# Side-chain swaps in a minibinder against the FdxN element excision controlling factor protein

A tyrosine on one of the target's helices was the landmark of this site, with binder side chains from both ends of the sequence gathered around it. The target was the bacterial FdxN element excision controlling factor protein, possibly a single domain of it, and the binder was a helical minibinder of 92 residues. Nothing was assayed: the structures and all effects on binding were model predictions.

Target sequence: MDKLNHYRKIIHQILVPYSQIIYNNADIQNRLAFDPQNDQYLVISEGWQQNQRYHDCLIHLEIINEKIWVQCDNTEDGITKELLSAGIAKEDIVLGFHEPKIRQYTGFAVA

Starting binder: SSEFVSPPLREAVDEILANHGAEAVPIIERALREGEFSEKQRRYLEEFAAIAGKSAGSHSEADKDRAAELLAYFLTISAGRELRRQLIDLLN

Here is the predicted structure of the unmutated complex.
């Protein structure tokens, strides 16, 4: 299995459990939206909270130029530790939700 | 629980604590009033503000280490975009 196919497997393994989270006190559910052909991997939180529509991106990962771009991460602790623990090199992770000048401080790749 | 702190981040935190602590405190306090953070994240911001609010030159190595860990944590999540932008802008 080449590096990118290994990374795609890791992304699947990390993101699927988020769709299985049960939220107490809210009618909210996480949905997976994967487009593997274009390497787009989203987790969407959607539902209703006290008669108000909740709809937001929880996680958006994208593979660009053989690196994993974290385009959105609204989890409490972030998913980068999970990516690293699964064996993804930190040189292959870009925190895309930061403007480029901020990325130099993250310890991950800038691009 | 400890975050990786890159050398550029440690240098940035040392600069903020040494030269911009008085400016950093109101930035963090505004984020606490206006931002959407979890209780854990709010406690982290309160801890960071307490460290930044100490007199310049009075920070222990433990203060600097902890402040760097706290900022490193906020660099790994999307929450607090305005907070991070304002803190980093102090370095200009």
């Amino acid at each position: 299995m080449d590096k990118l196919n290994h990374y795609r497997k890791i992304i699947h393994q990390i993101l699927v459990p988020y769709s299985q989270i049960i939220y107490n006190n809210a009618d909210i559910q996480n949905r997976l939206a994967f487009d593997p052909q274009n390497d787009q991997y989203l987790v969407i939180s959607e539902g209703w909270q006290q008669n108000q529509r909740y709809h937001d991106c929880l996680i958006h990962l994208e593979i660009i130029n053989e690196k994993i771009w974290v385009q959105c991460d609204n989890t409490e602790d972030g998913i980068t530790k999970e990516l690293l623990s699964a064996g993804i090199a930190k040189e292959d992770i870009v925190l895309g939700f930061h403007e480029p000048k901020i990325r130099q401080y993250t310890g991950f790749a800038v691009a | 629980s400890s975050e990786f702190v890159s050398p550029p981040l440690r240098e940035a935190v040392d600069e903020i604590l040494a030269n911009h602590g008085a400016e950093a405190v109101p930035i963090i306090e505004r984020a606490l009033r206006e931002g959407e953070f979890s209780e854990k994240q709010r406690r982290y911001l309160e801890e960071f503000a307490a460290i930044a609010g100490k007199s310049a030159g009075s920070h222990s190595e433990a203060d600097k280490d902890r402040a760097a860990e706290l900022l490193a944590y906020f660099l790994t999540i999307s929450a607090g975009r305005e907070l991070r932008r304002q803190l980093i802008d102090l370095l200009n």

That tyrosine, target Y105, was surrounded by the binder's P8, L9, A12, L75 and I88, and its backbone was hydrogen-bonded to binder S6. The site also had an acidic stretch, where target D73, E76 and D77 met the binder's S38, K40, Q41, Y73, I77 and S78. A script chose the swaps, and each trial was built on and compared with the best design so far, the incumbent. All swaps were in the binder.

## Trial 1: L9Y and Y73R

Together, L9Y and Y73R scored far below the starting design. In helix 1, the new tyrosine rested against target Y105 much as the leucine had. In helix 3, arginine lost the hydrogen bond that Y73 had made to the target's E76 backbone and found no replacement. Nearby, binder L75 slipped off target Y105 and T106, and binder I77 off target D77. I suspect Y73R, although the pair could not be separated.

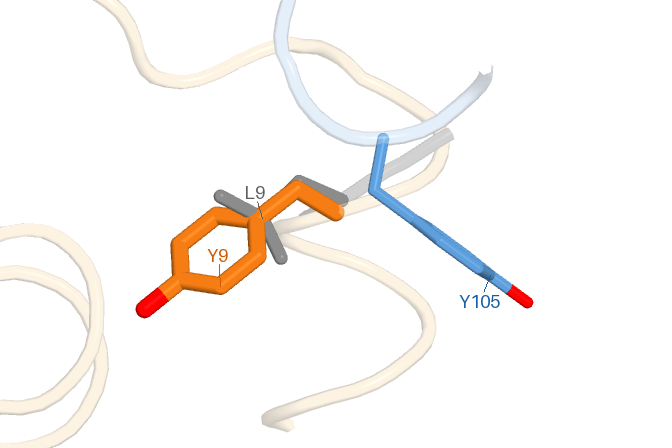
The L9Y swap beside target Y105, with the old side chain in gray, the new one in orange and the target in blue. Dashes in these pictures mark polar contacts in a single prediction; the text follows the consensus of the predictions, so the two can differ.

## Trial 2: R33E

R33E was predicted to be neutral and was not kept. Neither side chain at this helix 1 position held a lasting contact with the target, which probably explains why a charge reversal mattered so little. A hydrogen bond appeared between binder S1 and target K81, without evident benefit.

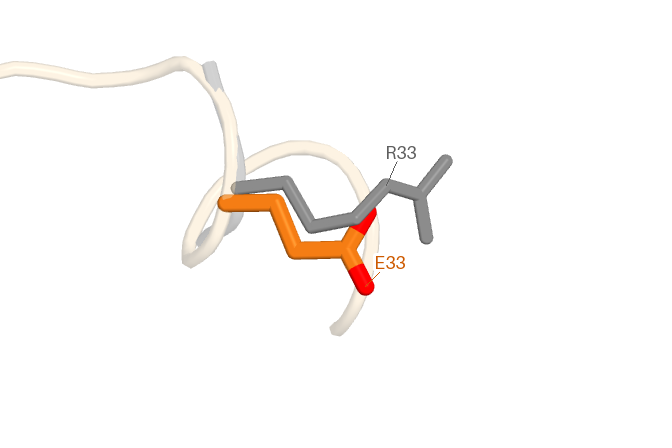
The R33E swap, with no target residue near enough to draw.

## Trial 3: A62S and I77S

The combination of A62S and I77S was predicted to diminish binding sharply. Position 62, in helix 3, engaged the target in neither form. I77, in the loop before helix 4, had lain against target D77, whereas serine only grazed that region. Binder L75 also left target T106, and the binder's N-terminus shifted. Lost bulk at 77 seems the likelier cause, though serine at 62 could also have weakened its helix.

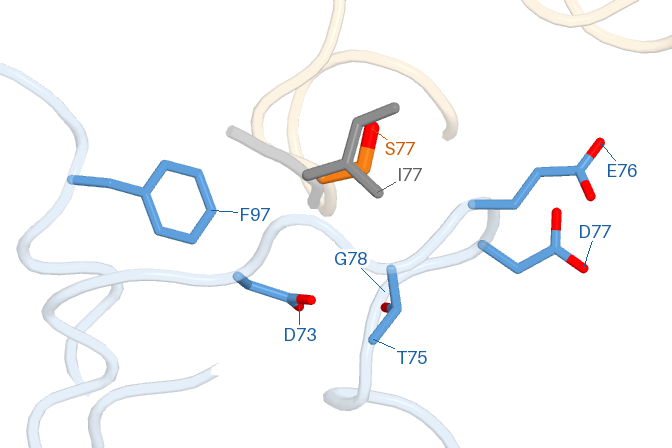
The I77S swap among target D73, T75, E76, D77, G78 and F97.

## Trial 4: L75A

L75A came out far behind in the prediction. This helix 3 residue kept its backbone hydrogen bond to target H98, but alanine could not reach target Y105 and T106 as leucine had, and binder I77 lost its hold on target D77. New contacts elsewhere did not compensate. As a single swap, this was good evidence that the leucine's nonpolar bulk mattered.

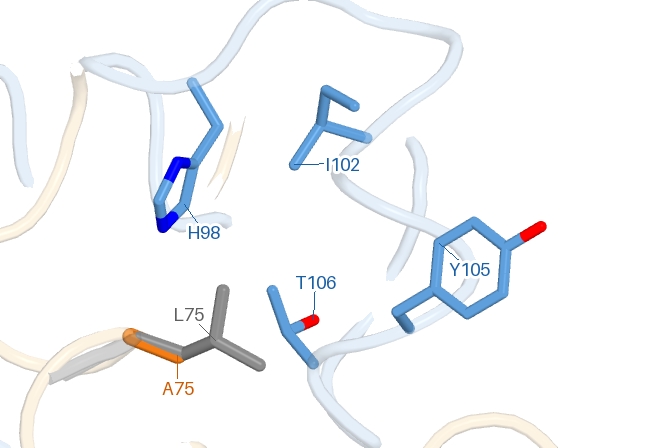
The L75A swap with target H98, I102, Y105 and T106.

## Trial 5: F4Y

F4Y scored level with the incumbent, so phenylalanine stayed. Either ring, in the binder's N-terminal loop, leaned on target G107, and the added hydroxyl picked up no hydrogen bond to the target.

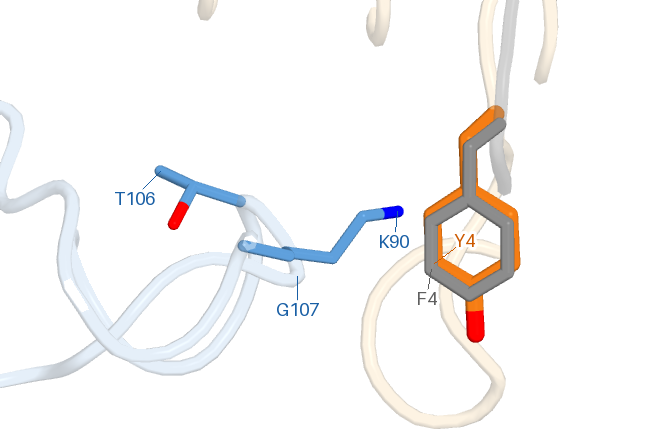
The F4Y swap near target K90, T106 and G107.

## Trial 6: Y73K

Y73K was predicted to be deleterious. The tyrosine's hydrogen bond to the target's E76 backbone disappeared, and binder S78 sat less snugly against target D73. Lysine might seem a natural partner for an acidic loop, but its charge ended up near target K81. Both the missing bond and the repulsion plausibly contributed.

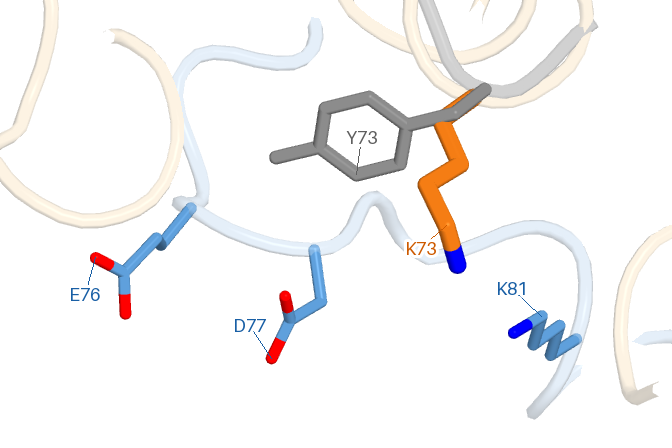
The Y73K swap with target E76, D77 and K81.

## Trial 7: Q41K and I77K

The design carrying Q41K and I77K underperformed in silico. In helix 2, K41 preserved glutamine's bond to the target's E76 backbone and added a salt bridge to that residue. Binder K77 still lay along target D77, now bonding to its backbone and touching G78 too. However, binder Y73 lost its bond to target E76, and binder S78 its main-chain pairing with target D73. The new interactions apparently displaced more useful ones.

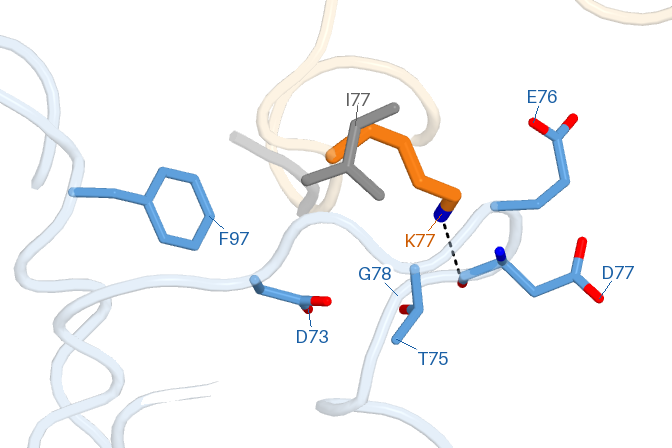
The I77K swap among target D73, T75, E76, D77, G78 and F97.

## Trial 8: F4D and Y73I

F4D with Y73I scored below the incumbent. Aspartate gave up the ring's contact with target G107 and merely brushed target K81 and K90, while isoleucine had no hydroxyl to offer the target's E76 backbone. Binder E3, L75 and I77 also lost contacts, with target K81, T106 and D77 respectively. Either swap could have been responsible.

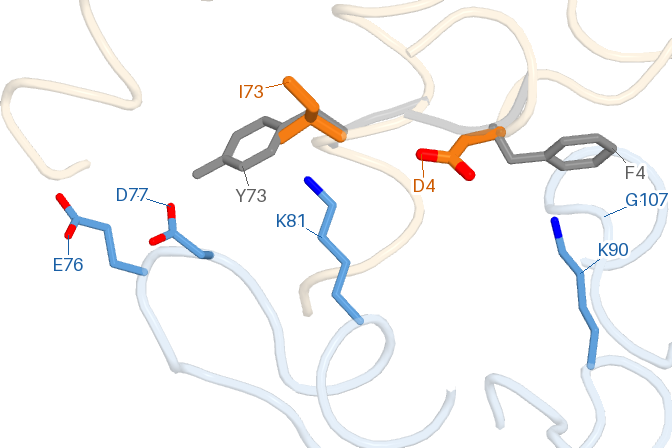
The F4D and Y73I swaps with target E76, D77, K81, K90 and G107.

## Trial 9: S55K and T76N

S55K and T76N were together predicted to boost binding, and both entered the incumbent. Loop position 55 had no stable target partner before or after. In helix 3, threonine had only skimmed the surface around target T80, L95 and F97, whereas the longer asparagine hydrogen-bonded to T80.

The N-terminus also rearranged: binder F4 moved from target G107 to K81 and L84, and binder E3 exchanged its salt bridge with target K81 for a backbone bond to K90. Binder L75 left target T106. The asparagine's bond is a tempting explanation, but the swap was not tested alone.

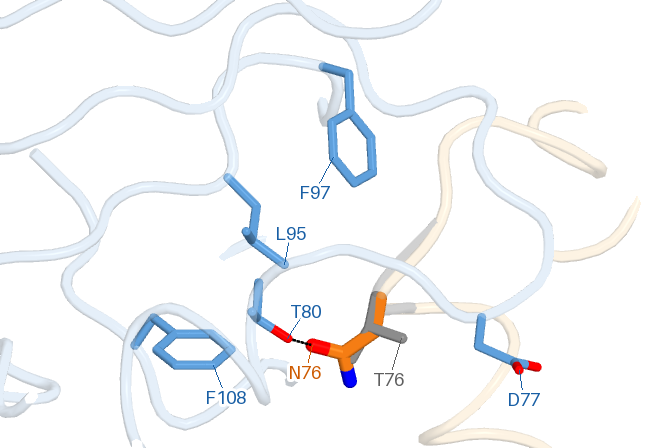
The T76N swap with target D77, T80, L95, F97 and F108.

## Trial 10: R81Q

R81Q made no appreciable difference to predicted binding and was dropped. In this incumbent, the helix 4 arginine only grazed target F97 and E99, so little seemed to be lost when glutamine made no lasting contact.

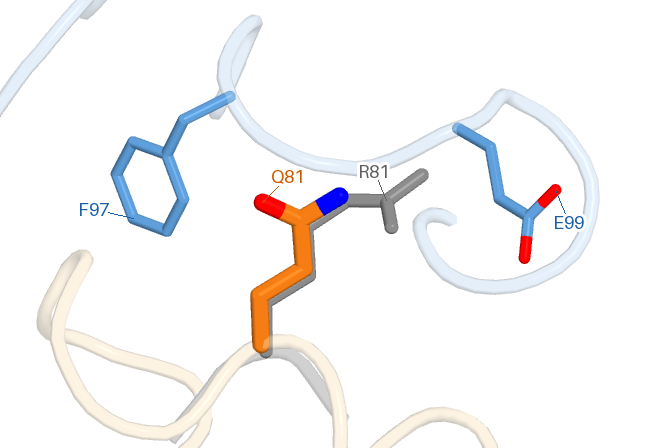
The R81Q swap near target F97 and E99.

## Trial 11: A79Q

A79Q came out about even in the prediction, leaving the incumbent unchanged. Alanine, in helix 4, had sat at the fringe of target N74. Glutamine reached toward target D73 as well, but its extra length produced no firm interaction.

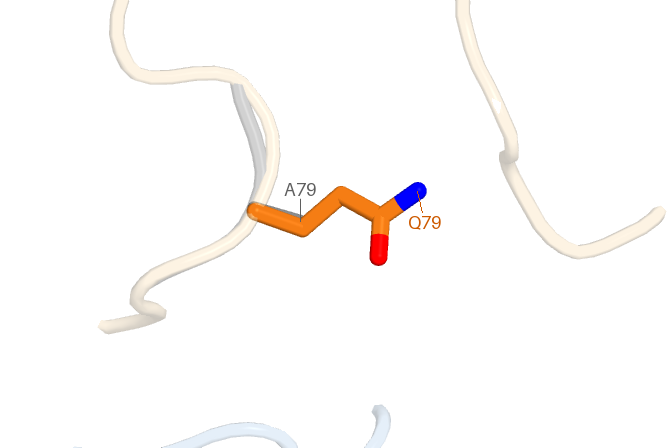
The A79Q swap, with no target residue close enough to be shown.

## Trial 12: Q41I

Q41I was predicted to be strongly deleterious. Glutamine's amide had hydrogen-bonded to the target's E76 backbone, which a branched hydrocarbon cannot do. Binder S38 also eased away from target E76, and binder E3 and F4 lost contacts with target K90 and K81. The target's acidic loop appeared to need a hydrogen-bond donor here.

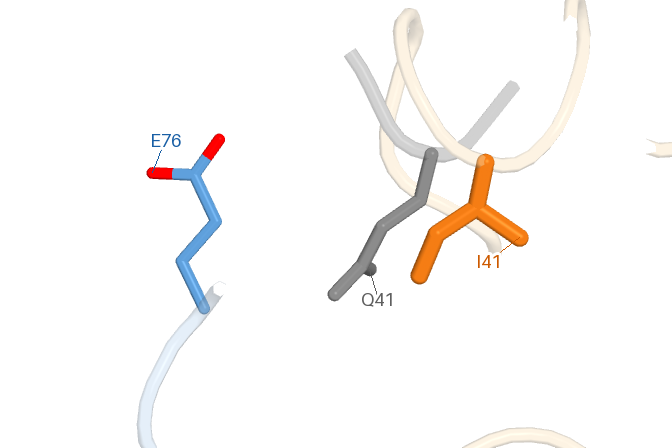
The Q41I swap beside target E76.

## Trial 13: L75S and I77S

With L75S and I77S, the design underperformed badly in silico. Binder S75 retained the backbone bond to target H98 but lost Y105, as alanine had. Binder S77 settled against target D73 instead of D77, and the N-terminus returned to its earlier arrangement. Given trial 4, losing the leucine might have been enough, so the share due to I77S remained uncertain.

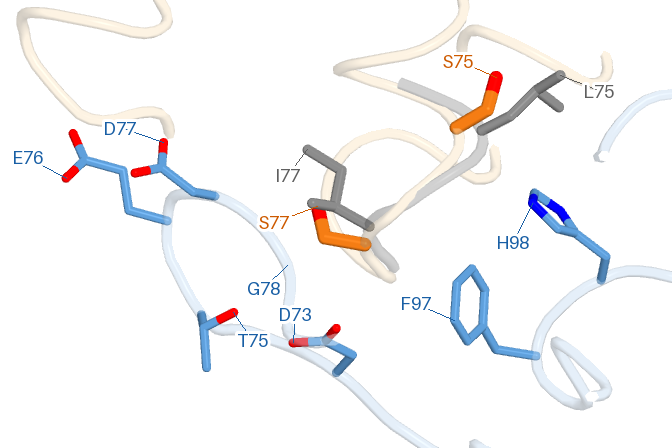
The L75S and I77S swaps with target D73, T75, E76, D77, G78, F97 and H98.

## Trial 14: Q41R and N76A

The pairing of Q41R and N76A was predicted to be neutral, and neither was adopted. Arginine bonded to the backbone of target T75 and E76 and formed a salt bridge with E76, consistent with the need for a donor. Alanine forfeited the bond to target T80. A gain at 41 may have offset a loss at 76, or both swaps may have mattered little.

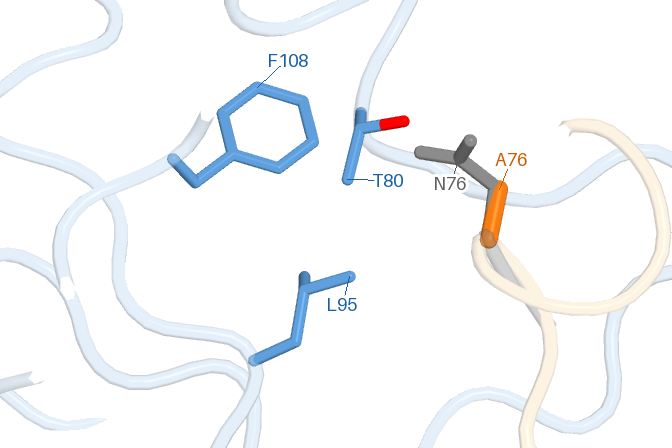
The N76A swap with target T80, L95 and F108.

## Trial 15: F4L

F4L outperformed the incumbent in silico and was carried forward. Phenylalanine had touched target K81, L84 and F108. Leucine kept only K81, against which binder E3 now also rested. The contacts did not readily explain the gain, though a smaller nonpolar side chain may have let the loop sit more comfortably.

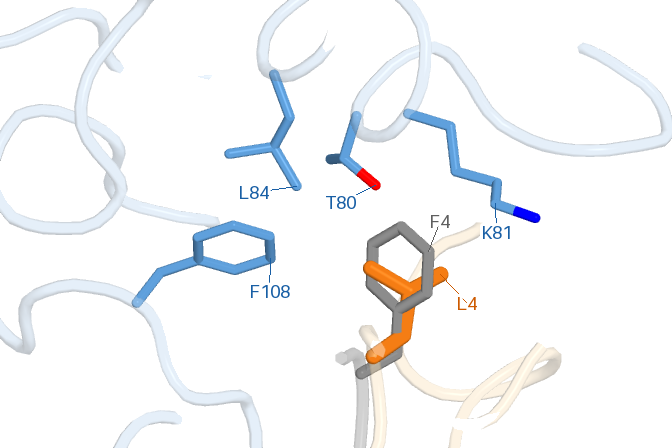
The F4L swap with target T80, K81, L84 and F108.

## Trial 16: R84A

R84A came out ahead in the prediction and joined the incumbent. The helix 4 arginine had lain against target H98, which alanine scarcely reached. Binder L75 now contacted H98 and regained target T106, and binder Q41 drew closer to target E76. In exchange, binder L9 left target Y105, and binder R81 lost a bond to the target's F97 backbone. Removing the long, charged side chain may have allowed L75 to seat better.

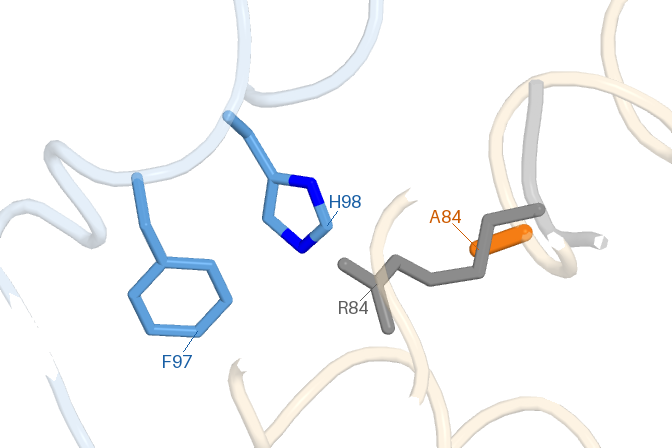
The R84A swap beside target F97 and H98.

## Trial 17: E11R and K55A

E11R plus K55A scored about the same as the incumbent and was set aside. Neither position, in helix 1 and a loop respectively, engaged the target before or after, and a new contact between binder R85 and target I102 brought no evident gain. The lysine from trial 9 thus looked dispensable, indirectly pointing to T76N in that pair.

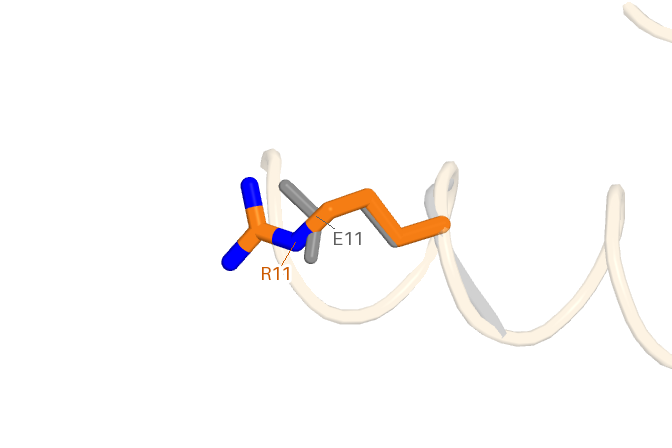
The E11R swap, with no target residue within drawing distance.

## Trial 18: R81T and D89A

R81T and D89A, both in helix 4, left predicted binding essentially unchanged and were not retained. Arginine had by now settled against target F97 and H98, and threonine kept only H98. Alanine at 89 removed the salt bridge to target K101. Such ion pairs often contribute little when water competes for both charges, which may have been the case here.

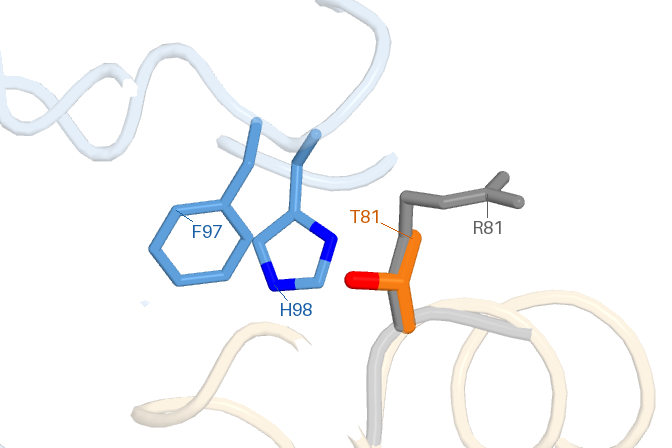
The R81T swap with target F97 and H98.

## Trial 19: R81E and A84L

R81E with A84L performed on a par with the incumbent in silico and did not replace it. Glutamate lay against target F97 and H98 as arginine had, suggesting that charge was unimportant there. Leucine at 84 only brushed target H98 and I102, and binder L9 regained target Y105. Since leucine was tolerated, the gain in trial 16 may have owed more to removing arginine than to small size itself.

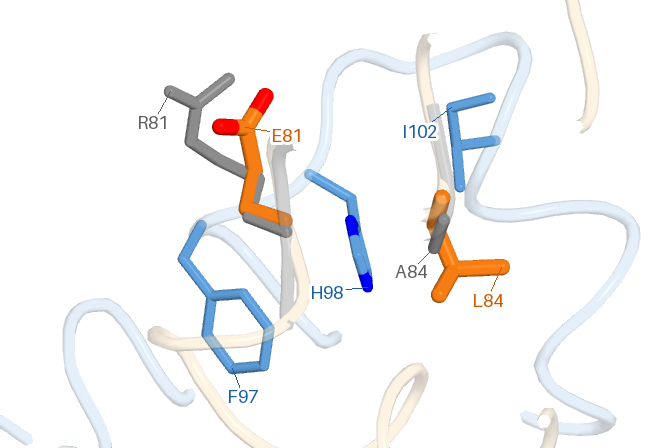
The R81E and A84L swaps with target F97, H98 and I102.

## The final design

The best design was the incumbent from trial 16, carrying F4L, S55K, T76N and R84A. It scored far above the starting design, and its interface was predicted with confidence.

Final binder: SSELVSPPLREAVDEILANHGAEAVPIIERALREGEFSEKQRRYLEEFAAIAGKKAGSHSEADKDRAAELLAYFLNISAGRELARQLIDLLN

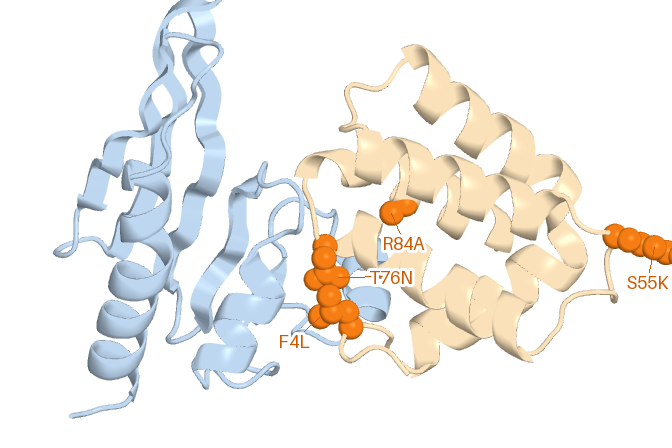
The whole final complex, with the target in pale blue, the binder in pale orange and the side chains that differ from the start as orange spheres.

## What this target wants from a binder

The predictions favored a nonpolar cluster around target Y105, with leucine at binder position 75 reaching Y105, H98 and T106. Designs with a short side chain there fell far behind even though the backbone bond survived. Binder P8, A12, I88 and L91 completed the cluster but were never varied.

Along the target's acidic stretch, the predictions favored hydrogen bonds to the backbone. That meant tyrosine at binder position 73 and a long donor at 41, either glutamine or possibly arginine, with binder S78 still paired to target D73. Isoleucine at 41 and lysine at 73 were each disfavored alone, and added positive charge was no dependable route to better predicted binding. Isoleucine at 77 and asparagine at 76 looked worth keeping, though the evidence for both came from paired swaps.

At the margins, the predictions preferred leucine to phenylalanine at binder position 4, and alanine to arginine at 84. Binder positions 11, 33, 55, 79, 81 and 89 appeared tolerant of the swaps tried. The changes to avoid were those that thinned the packing against target Y105 or broke the bonds to the backbone of target E76.